Researcher: The target is Ribonuclease 3: MLKKFITQYWEKLAKSMLDPPQDPKTSLQEWTQKNKLPLPEYELVKQTGPAHNPEFTISVCIEDYGKVSACASSKKIAEQKAAELMLEKIGKDASV

The starting antibody Fv, numbered sequentially along each chain, is: VH: EVQLQESGTELVKPGASVKISCKASGYDSNSDYFHWVKQRPEQGLEWIGYIDPFFGRTKYNEKFKVKATLTADQSSSTAYMQLNSLTSEDSAVYFCKRNNALDRYANYWGQGTTLTVSS VL: DIELTQSPSSLSASLGGKVTITCKASQDIGNYFGWYQHKPGKGPRLLIHYASSLYPGIPSRFRGSGSGRDYSFSISNLEGGDIATYYCLQTESPHTFGGGTKLEIK

Computed backbone of the complex, before any changes:
């Protein structure tokens, strides 16, 4: 009886503490899946700047919805920024 | 056609909390977001925030970030807004609205919930 | 936040006439912009979305135009049913309404 109550209490607390902000790429993928759209496709559009300070331009495209691009000092960061911009576009399209 | 039914009119005391609901019925989409809008007599319209009911993801107007908490139950197509520490400034009509990122013609409004905060 | 300055705050016009309402943004916004009609006891009604596109079921005597910071809305051939308060809305960042325009028809 007491053990069950303590276990249930700690499970609630642990669940609330382990609910961090999602990675934008994961959030975008989940949005496409819930709406039965193709998965987001990321593409390196260009790379500029000197080798010791590069700039990567990455696009994300969701077929039958849209495409956005972002720039960053690494491909990973550029992909995350592109996903964030697409999630922002989704919010704007769901607002007017 | 989607229809939005809000919970009934509320009369509450200062300092209390209230939870308003908005239930969508008819054809509905997983892409739909619930928005909340405050209308005060003679003062116009203010956007409070939105929630994606599938993931529970929210965005707030900074003015309302402390005052309002948005939640949703995707399985029942119902959104909730809790307003805390009520004052006379919170007396208003509160509208829910639904929009869809994949359908620019999906714009639906509830009938409004009148909240009166009085001593 | 992007502020919207809507003008005028009120106006009066005759049946069959034309009115124009303006909305000026504090910074450039895209086409995430619309015009709403609001009557007491009812939910707001979307008239124009994406700055200039007529929402389905709305008569063509309602028109919107503009881009950047300057947006305009007009109603031609005014009818008694047009008595309402009209609001502009931007949803570029984050979401703001104009102050509203009360329209009366004599």
């Amino acid at each position: 009886m007491l053990k069950k109550f303590i276990t249930q209490y700690w499970e609630k607390l642990a669940k609330s503490m382990l609910d961090p902000p999602q990675d934008p790429k994961t959030s975008l993928q989940e949005w496409t899946q819930k709406n039965k759209l193709p998965l987001p496709e990321y593409e390196l559009v260009k790379q500029t700047g000197p080798a010791h300070n590069p700039e990567f331009t990455i696009s994300v495209c969701i077929e039958d919805y849209g495409k956005v691009s972002a720039c960053a000092s690494s491909k990973k960061i550029a992909e995350q920024k592109a996903a964030e911009l697409m999630l922002e576009k989704i919010g704007k399209d769901a607002s007017v | 056609e989607v229809q939005l039914q809000e919970s009934g009119t509320e009369l509450v005391k200062p300092g209390a909390s209230v939870k308003i609901s908005c239930k969508a019925s008819g054809y509905d989409s997983n892409s739909d977001y619930f928005h909340w809008v405050k209308q005060r007599p003679e003062q116009g319209l203010e956007w409070i925030g939105y929630i994606d009911p599938f993931f529970g993801r929210t965005k707030y107007n900074e003015k309302f970030k402390v005052k309002a908490t948005l939640t949703a139950d995707q399985s029942s197509s119902t959104a909730y807004m809790q307003l805390n520490s009520l004052t006379s400034e919170d007396s208003a009509v509160y509208f829910c609205k639904r929009n869809n990122a994949l359908d620019r013609y999906a714009n639906y409004w509830g009938q409004g919930t009148t909240l009166t905060v009085s001593s | 936040d992007i502020e919207l300055t809507q003008s005028p705050s009120s106006l009066s016009a005759s049946l069959g006439g034309k009115v124009t309402i303006t909305c000026k943004a504090s910074q450039d916004i895209g086409n995430y912009f619309g015009w709403y009609q609001h009557k007491p006891g009812k939910g707001p009604r979307l008239l124009i979305h994406y700055a200039s596109s007529l929402y389905p079921g709305i008569p063509s005597r309602f028109r919107g135009s503009g881009s950047g910071r300057d947006y305009s809305f007009s109603i031609s051939n005014l009818e008694g049913g047009d008595i309402a308060t009209y609001y502009c809305l931007q949803t570029e960042s984050p979401h703001t309404f104009g102050g509203g325009t009360k329209l009366e028809i004599k």

Modeller: All structures and changes in binding here are predictions, not measurements.

Researcher: The first design combines VH N30→T and VL F33→L. N30 rests on target K34 and makes a backbone hydrogen bond with it, while F33 grazes target V96. Is this bad news for binding?

Modeller: Yes, the prediction is bad news. Neither new residue keeps a steady contact, and VL Y32 stops packing against target D93. Losing the hold on K34 may matter, but either mutation could be responsible.

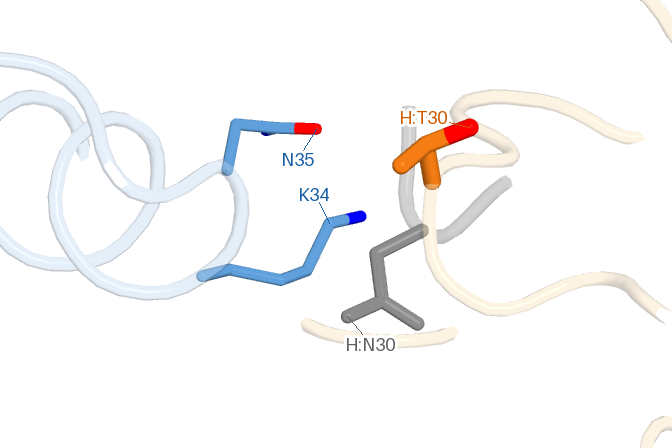
VH N30→T near target K34 and N35, with the old side chain gray, the new one orange and target residues blue. Dashes in these pictures mark polar contacts in a single prediction; the description keeps to bonds found in a majority of the models.

Researcher: Next come VH F55→Y, VL F33→E and VL G34→F. F55 lies against target E30, W31 and K34; the other two skim target V96. Does the binder attach better?

Modeller: No, it is predicted to attach far less well, and no reliable pose emerges. A charge or a bulky ring at the probably enclosed VL positions could disrupt packing, though that is inference.

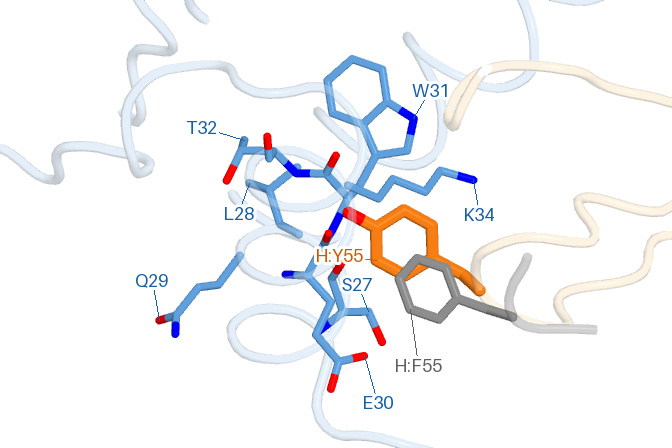
VH F55→Y, laid onto the earlier design's pose, near target E30, W31 and K34.

Researcher: Take VH Y33→F with VH R57→W. Y33 sits against target I90 and A94, and R57 only brushes target Q22 and S27. Does this design hold on more tightly?

Modeller: Seemingly yes, and it becomes the incumbent. F33 keeps both contacts and adds target G91, while W57 settles against target S27, W31 and L87. Both mutations plausibly suit this largely nonpolar helical surface, so they share the credit.

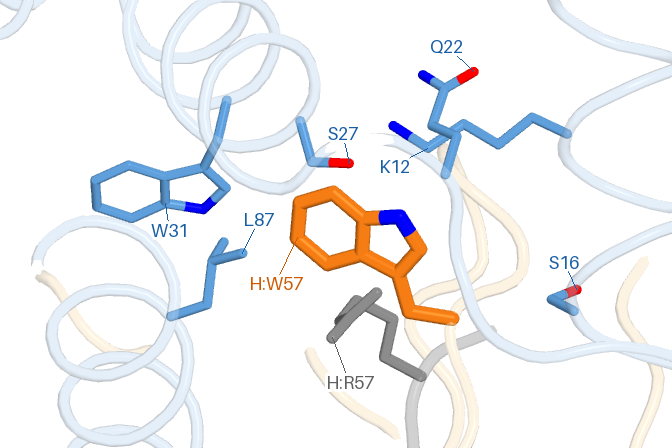
VH R57→W with target S27, W31 and L87.

Researcher: VH W57 now covers that patch, and VL T91 touches target S95 and V96. How do VH W57→L and VL T91→V alter the interaction?

Modeller: The predicted interaction is diminished. V91 adds target K92, and VL H49 and Y50 gain contacts, but L57 finds no steady partner and hydrogen bonds to target S95 and V96 disappear. Leucine may be too small to replace the indole.

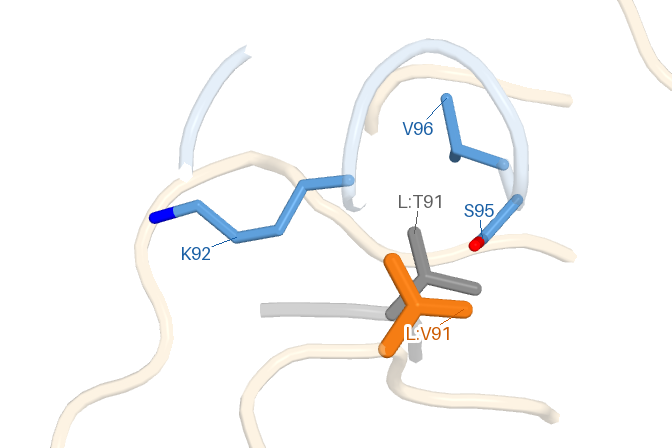
VL T91→V with target K92, S95 and V96.

Researcher: Consider VH R104→K, VL T91→V and VL H95→Q. R104 has no steady target contact, T91 touches target S95 and V96, and H95 packs against and hydrogen-bonds to S95. Gain, loss or neutral?

Modeller: A predicted gain, and all three carry forward. K104 stays off the target, Q95 keeps the hydrogen bond, and V91 again reaches K92. VL H49 and Y50 meet target V96, with Y50 also bonding to target D93. No mutation is isolated, but this suggests that losing VH W57 hurt the previous design.

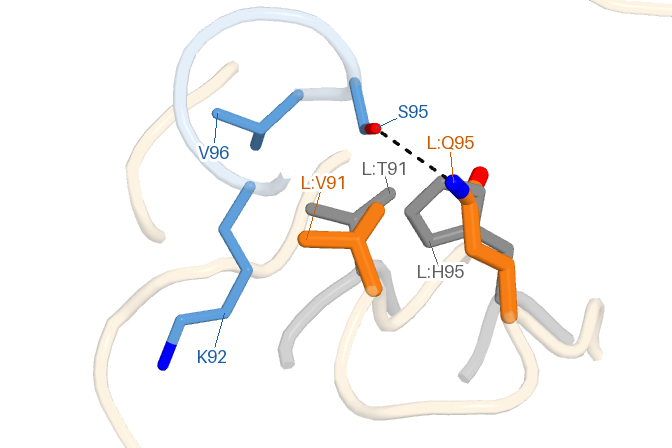
VL T91→V and H95→Q with target K92, S95 and V96.

Researcher: VH N100 lightly touches target D93 and A94. Is VH N100→I an improvement?

Modeller: No, a predicted regression. I100 only grazes D93, and VH W57 loses target S27. A branched, nonpolar side chain may disturb this loop, but the contacts offer no clear explanation.

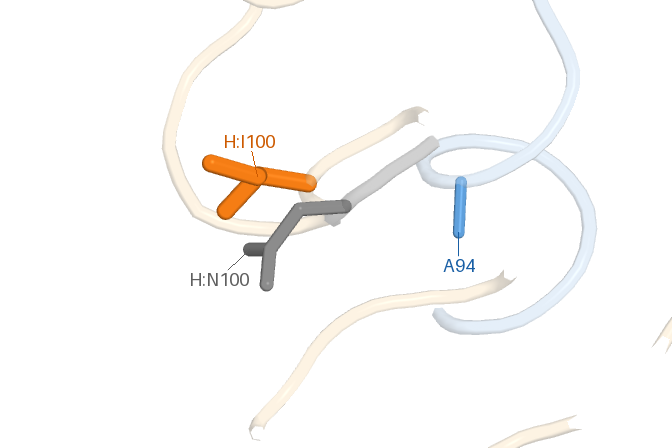
VH N100→I near target A94.

Researcher: VH S31 hydrogen-bonds to target K34 and N35. Is VH S31→N bad news?

Modeller: No, neither good nor bad in the prediction, so the incumbent stays. Asparagine makes both bonds, apparently doing serine's job in this setting.

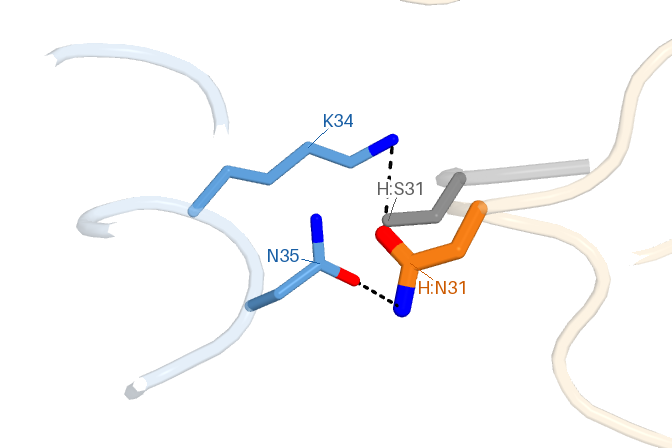
VH S31→N with target K34 and N35.

Researcher: VL Y32 lies against target K92, D93 and V96 and hydrogen-bonds to D93. Does the binder attach better after VL Y32→D?

Modeller: No, it is expected to attach less well. The ring's contacts vanish, and D32 puts a negative charge beside D93, probably repelling it. VL Y50 also loses D93 and V96.

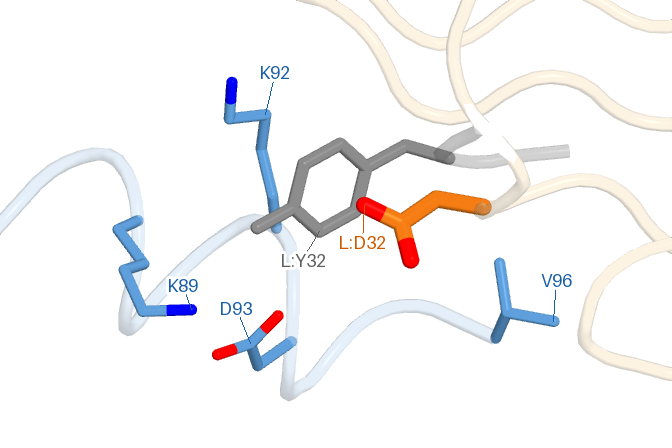
VL Y32→D with target K92, D93 and V96.

Researcher: Now VH G56→D, VH N99→P and VL Y32→F. G56 has no steady target contact, N99 rests on target A94 and S95, and Y32 has the contacts just described. Is the grip tighter?

Modeller: Seemingly not; the predicted grip loosens greatly, leaving no trustworthy pose. Replacing glycine or introducing proline could distort the loops, and phenylalanine lacks the hydroxyl to bond with target D93. Their effects cannot be separated.

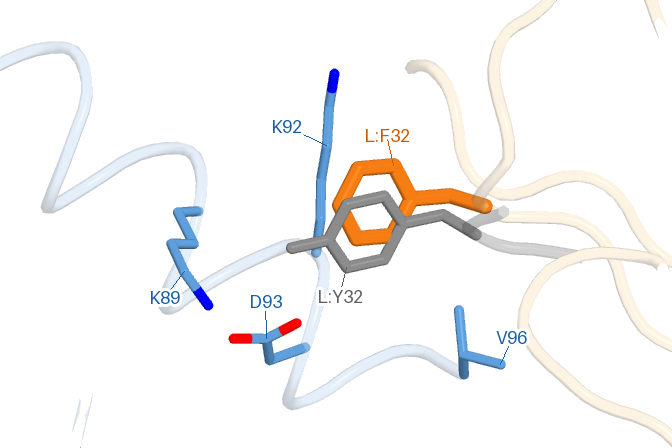
VL Y32→F near target K92, D93 and V96.

Researcher: VH N30 touches target K34, and VH W57 covers target S27, W31 and L87. What do VH N30→W and W57→M do to the interaction?

Modeller: They diminish it in the prediction. W30 packs against K34 and makes a backbone hydrogen bond with it, but M57 has no steady contact. As with leucine, the patch seems to miss the broad ring, though W30 could contribute too.

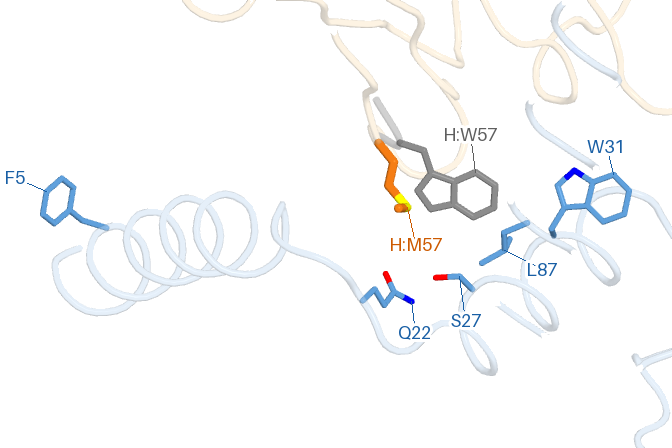
VH W57→M near target S27, W31 and L87.

Researcher: VH D52 began with a salt bridge to target K34 but has no steady contact in the incumbent. Is VH D52→F a gain, a loss or neutral?

Modeller: A predicted gain, making a new incumbent. F52 only brushes target W31 and I90, while VH N30 gains hydrogen bonds to W31 and K34, and VH F55 leaves target E30 and K34. Removing an unpaired charge beside a nonpolar surface may matter more than direct packing.

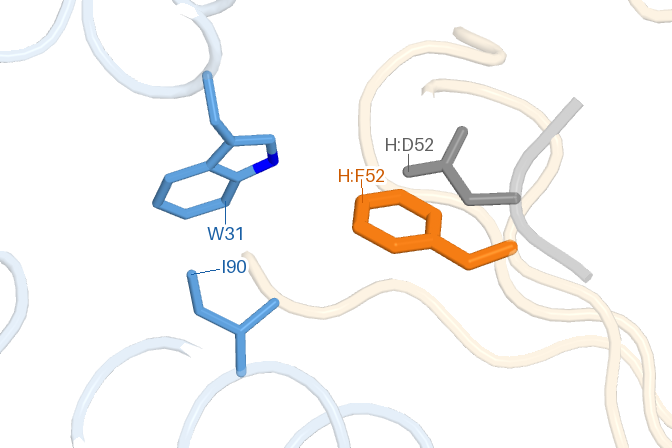
VH D52→F near target W31 and I90.

Researcher: VH S31 now hydrogen-bonds to target W31 and N35. Is VH S31→N an improvement in this background?

Modeller: No, a large predicted regression. N31 keeps both bonds, but VH N30 loses its bonds to target W31 and K34, and VH F54 leaves target E30. With VH F52 present, the longer side chain may unsettle its neighbours.

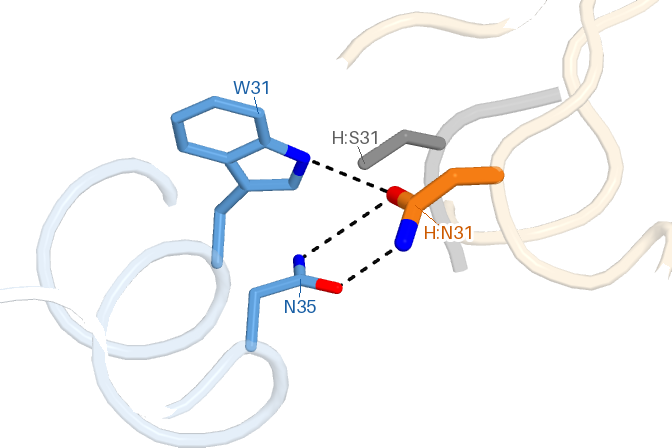
VH S31→N with target W31 and N35.

Researcher: Pair VH S31→N, at that same bonding position, with VH P53→T, where proline has no steady target contact. Is that bad news?

Modeller: No, the prediction is good news, and both join the incumbent. N31 bonds to target W31 and N35, and T53 stays off the target. VH N30 again loses its bonds, but VH N99 bonds to the backbone of target A94, and VH A101 meets W31 and makes a backbone bond with target Y65. Only T53 distinguishes this from the previous design, so removing proline may let the loops accommodate N31.

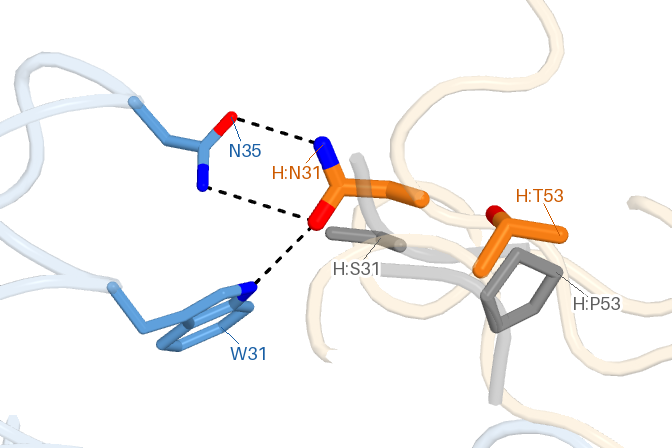
VH S31→N and P53→T with target W31 and N35, the old binder laid onto the new pose.

Researcher: Next are VH F33→S, VH A106→G and VL F33→L. VH F33 rests on target G91 and A94, A106 grazes A94, and VL F33 grazes target V96. Does the binder attach better?

Modeller: No, it is predicted to attach far less well. S33 bonds to the backbone of A94, G106 loses contact and L33 still grazes V96. The pose shifts, and VH N31 and F54 lose target W31. Three smaller side chains may leave the interface poorly supported.

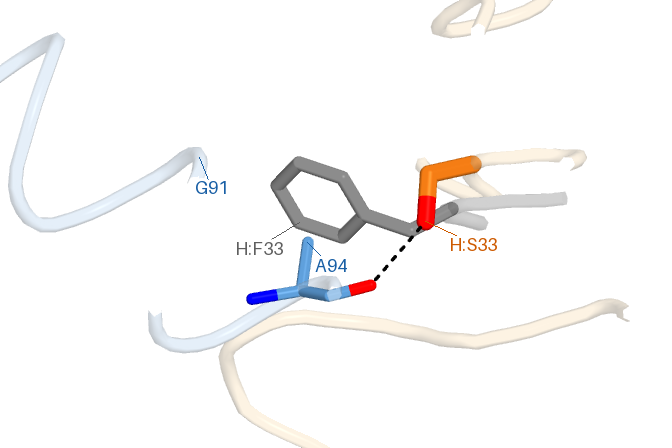
VH F33→S with target G91 and A94.

Researcher: Take VH N30→T, F33→V and D103→N. Of these, only F33 steadily touches the target, at G91 and A94. Does this design hold on more tightly?

Modeller: Seemingly not; its predicted grip loosens. T30 reaches target K34 and N103 stays clear, but V33 keeps only A94. The recently gained bonds from VH N99 and A101 disappear. Losing the ring again looks costly, although it is never replaced alone.

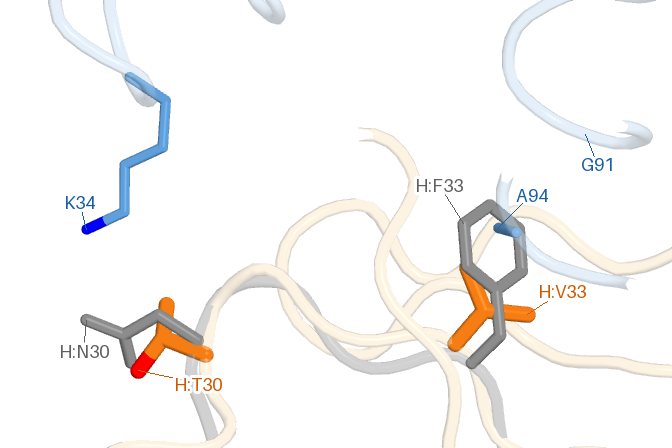
VH F33→V and N30→T with target K34, G91 and A94.

Researcher: Which design is best overall?

Modeller: The incumbent, with VH S31→N, Y33→F, D52→F, P53→T, R57→W and R104→K, plus VL T91→V and H95→Q. Its predicted binding is far better than the start's, with a confidently modelled interface.

Its sequence is: VH: EVQLQESGTELVKPGASVKISCKASGYDSNNDFFHWVKQRPEQGLEWIGYIFTFFGWTKYNEKFKVKATLTADQSSSTAYMQLNSLTSEDSAVYFCKRNNALDKYANYWGQGTTLTVSS VL: DIELTQSPSSLSASLGGKVTITCKASQDIGNYFGWYQHKPGKGPRLLIHYASSLYPGIPSRFRGSGSGRDYSFSISNLEGGDIATYYCLQVESPQTFGGGTKLEIK

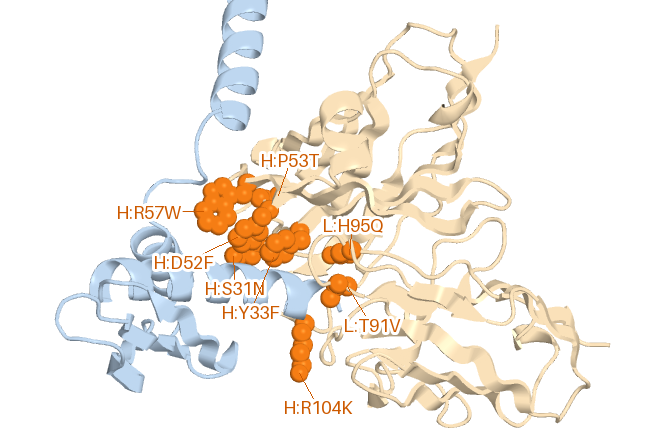
The whole final complex, with the target pale blue, the binder pale orange and side chains that differ from the start as orange spheres.

Researcher: What does this target want from a binder?

Modeller: The predictions favor aromatic rings on its helices: VH F54, F55 and W57 across target S27, W31, K34 and L87, and VH F33 on target G91 and A94. Nonpolar VH A101 and L102 also meet W31, with F52 preferred to aspartate nearby. Polar VH N31 bonds to target W31 and N35, but is favored only alongside T53.

Along target K92 to V96, they favor tyrosines at VL 32 and 50 bonding to D93, VL E92 pairing with K92, VL V91 against V96, and the amides VH N99 and VL Q95 bonding to A94 and S95. They argue against a negative charge beside D93, isoleucine at VH 100 and, from combined mutations only, giving up the rings at VH 33 and 57.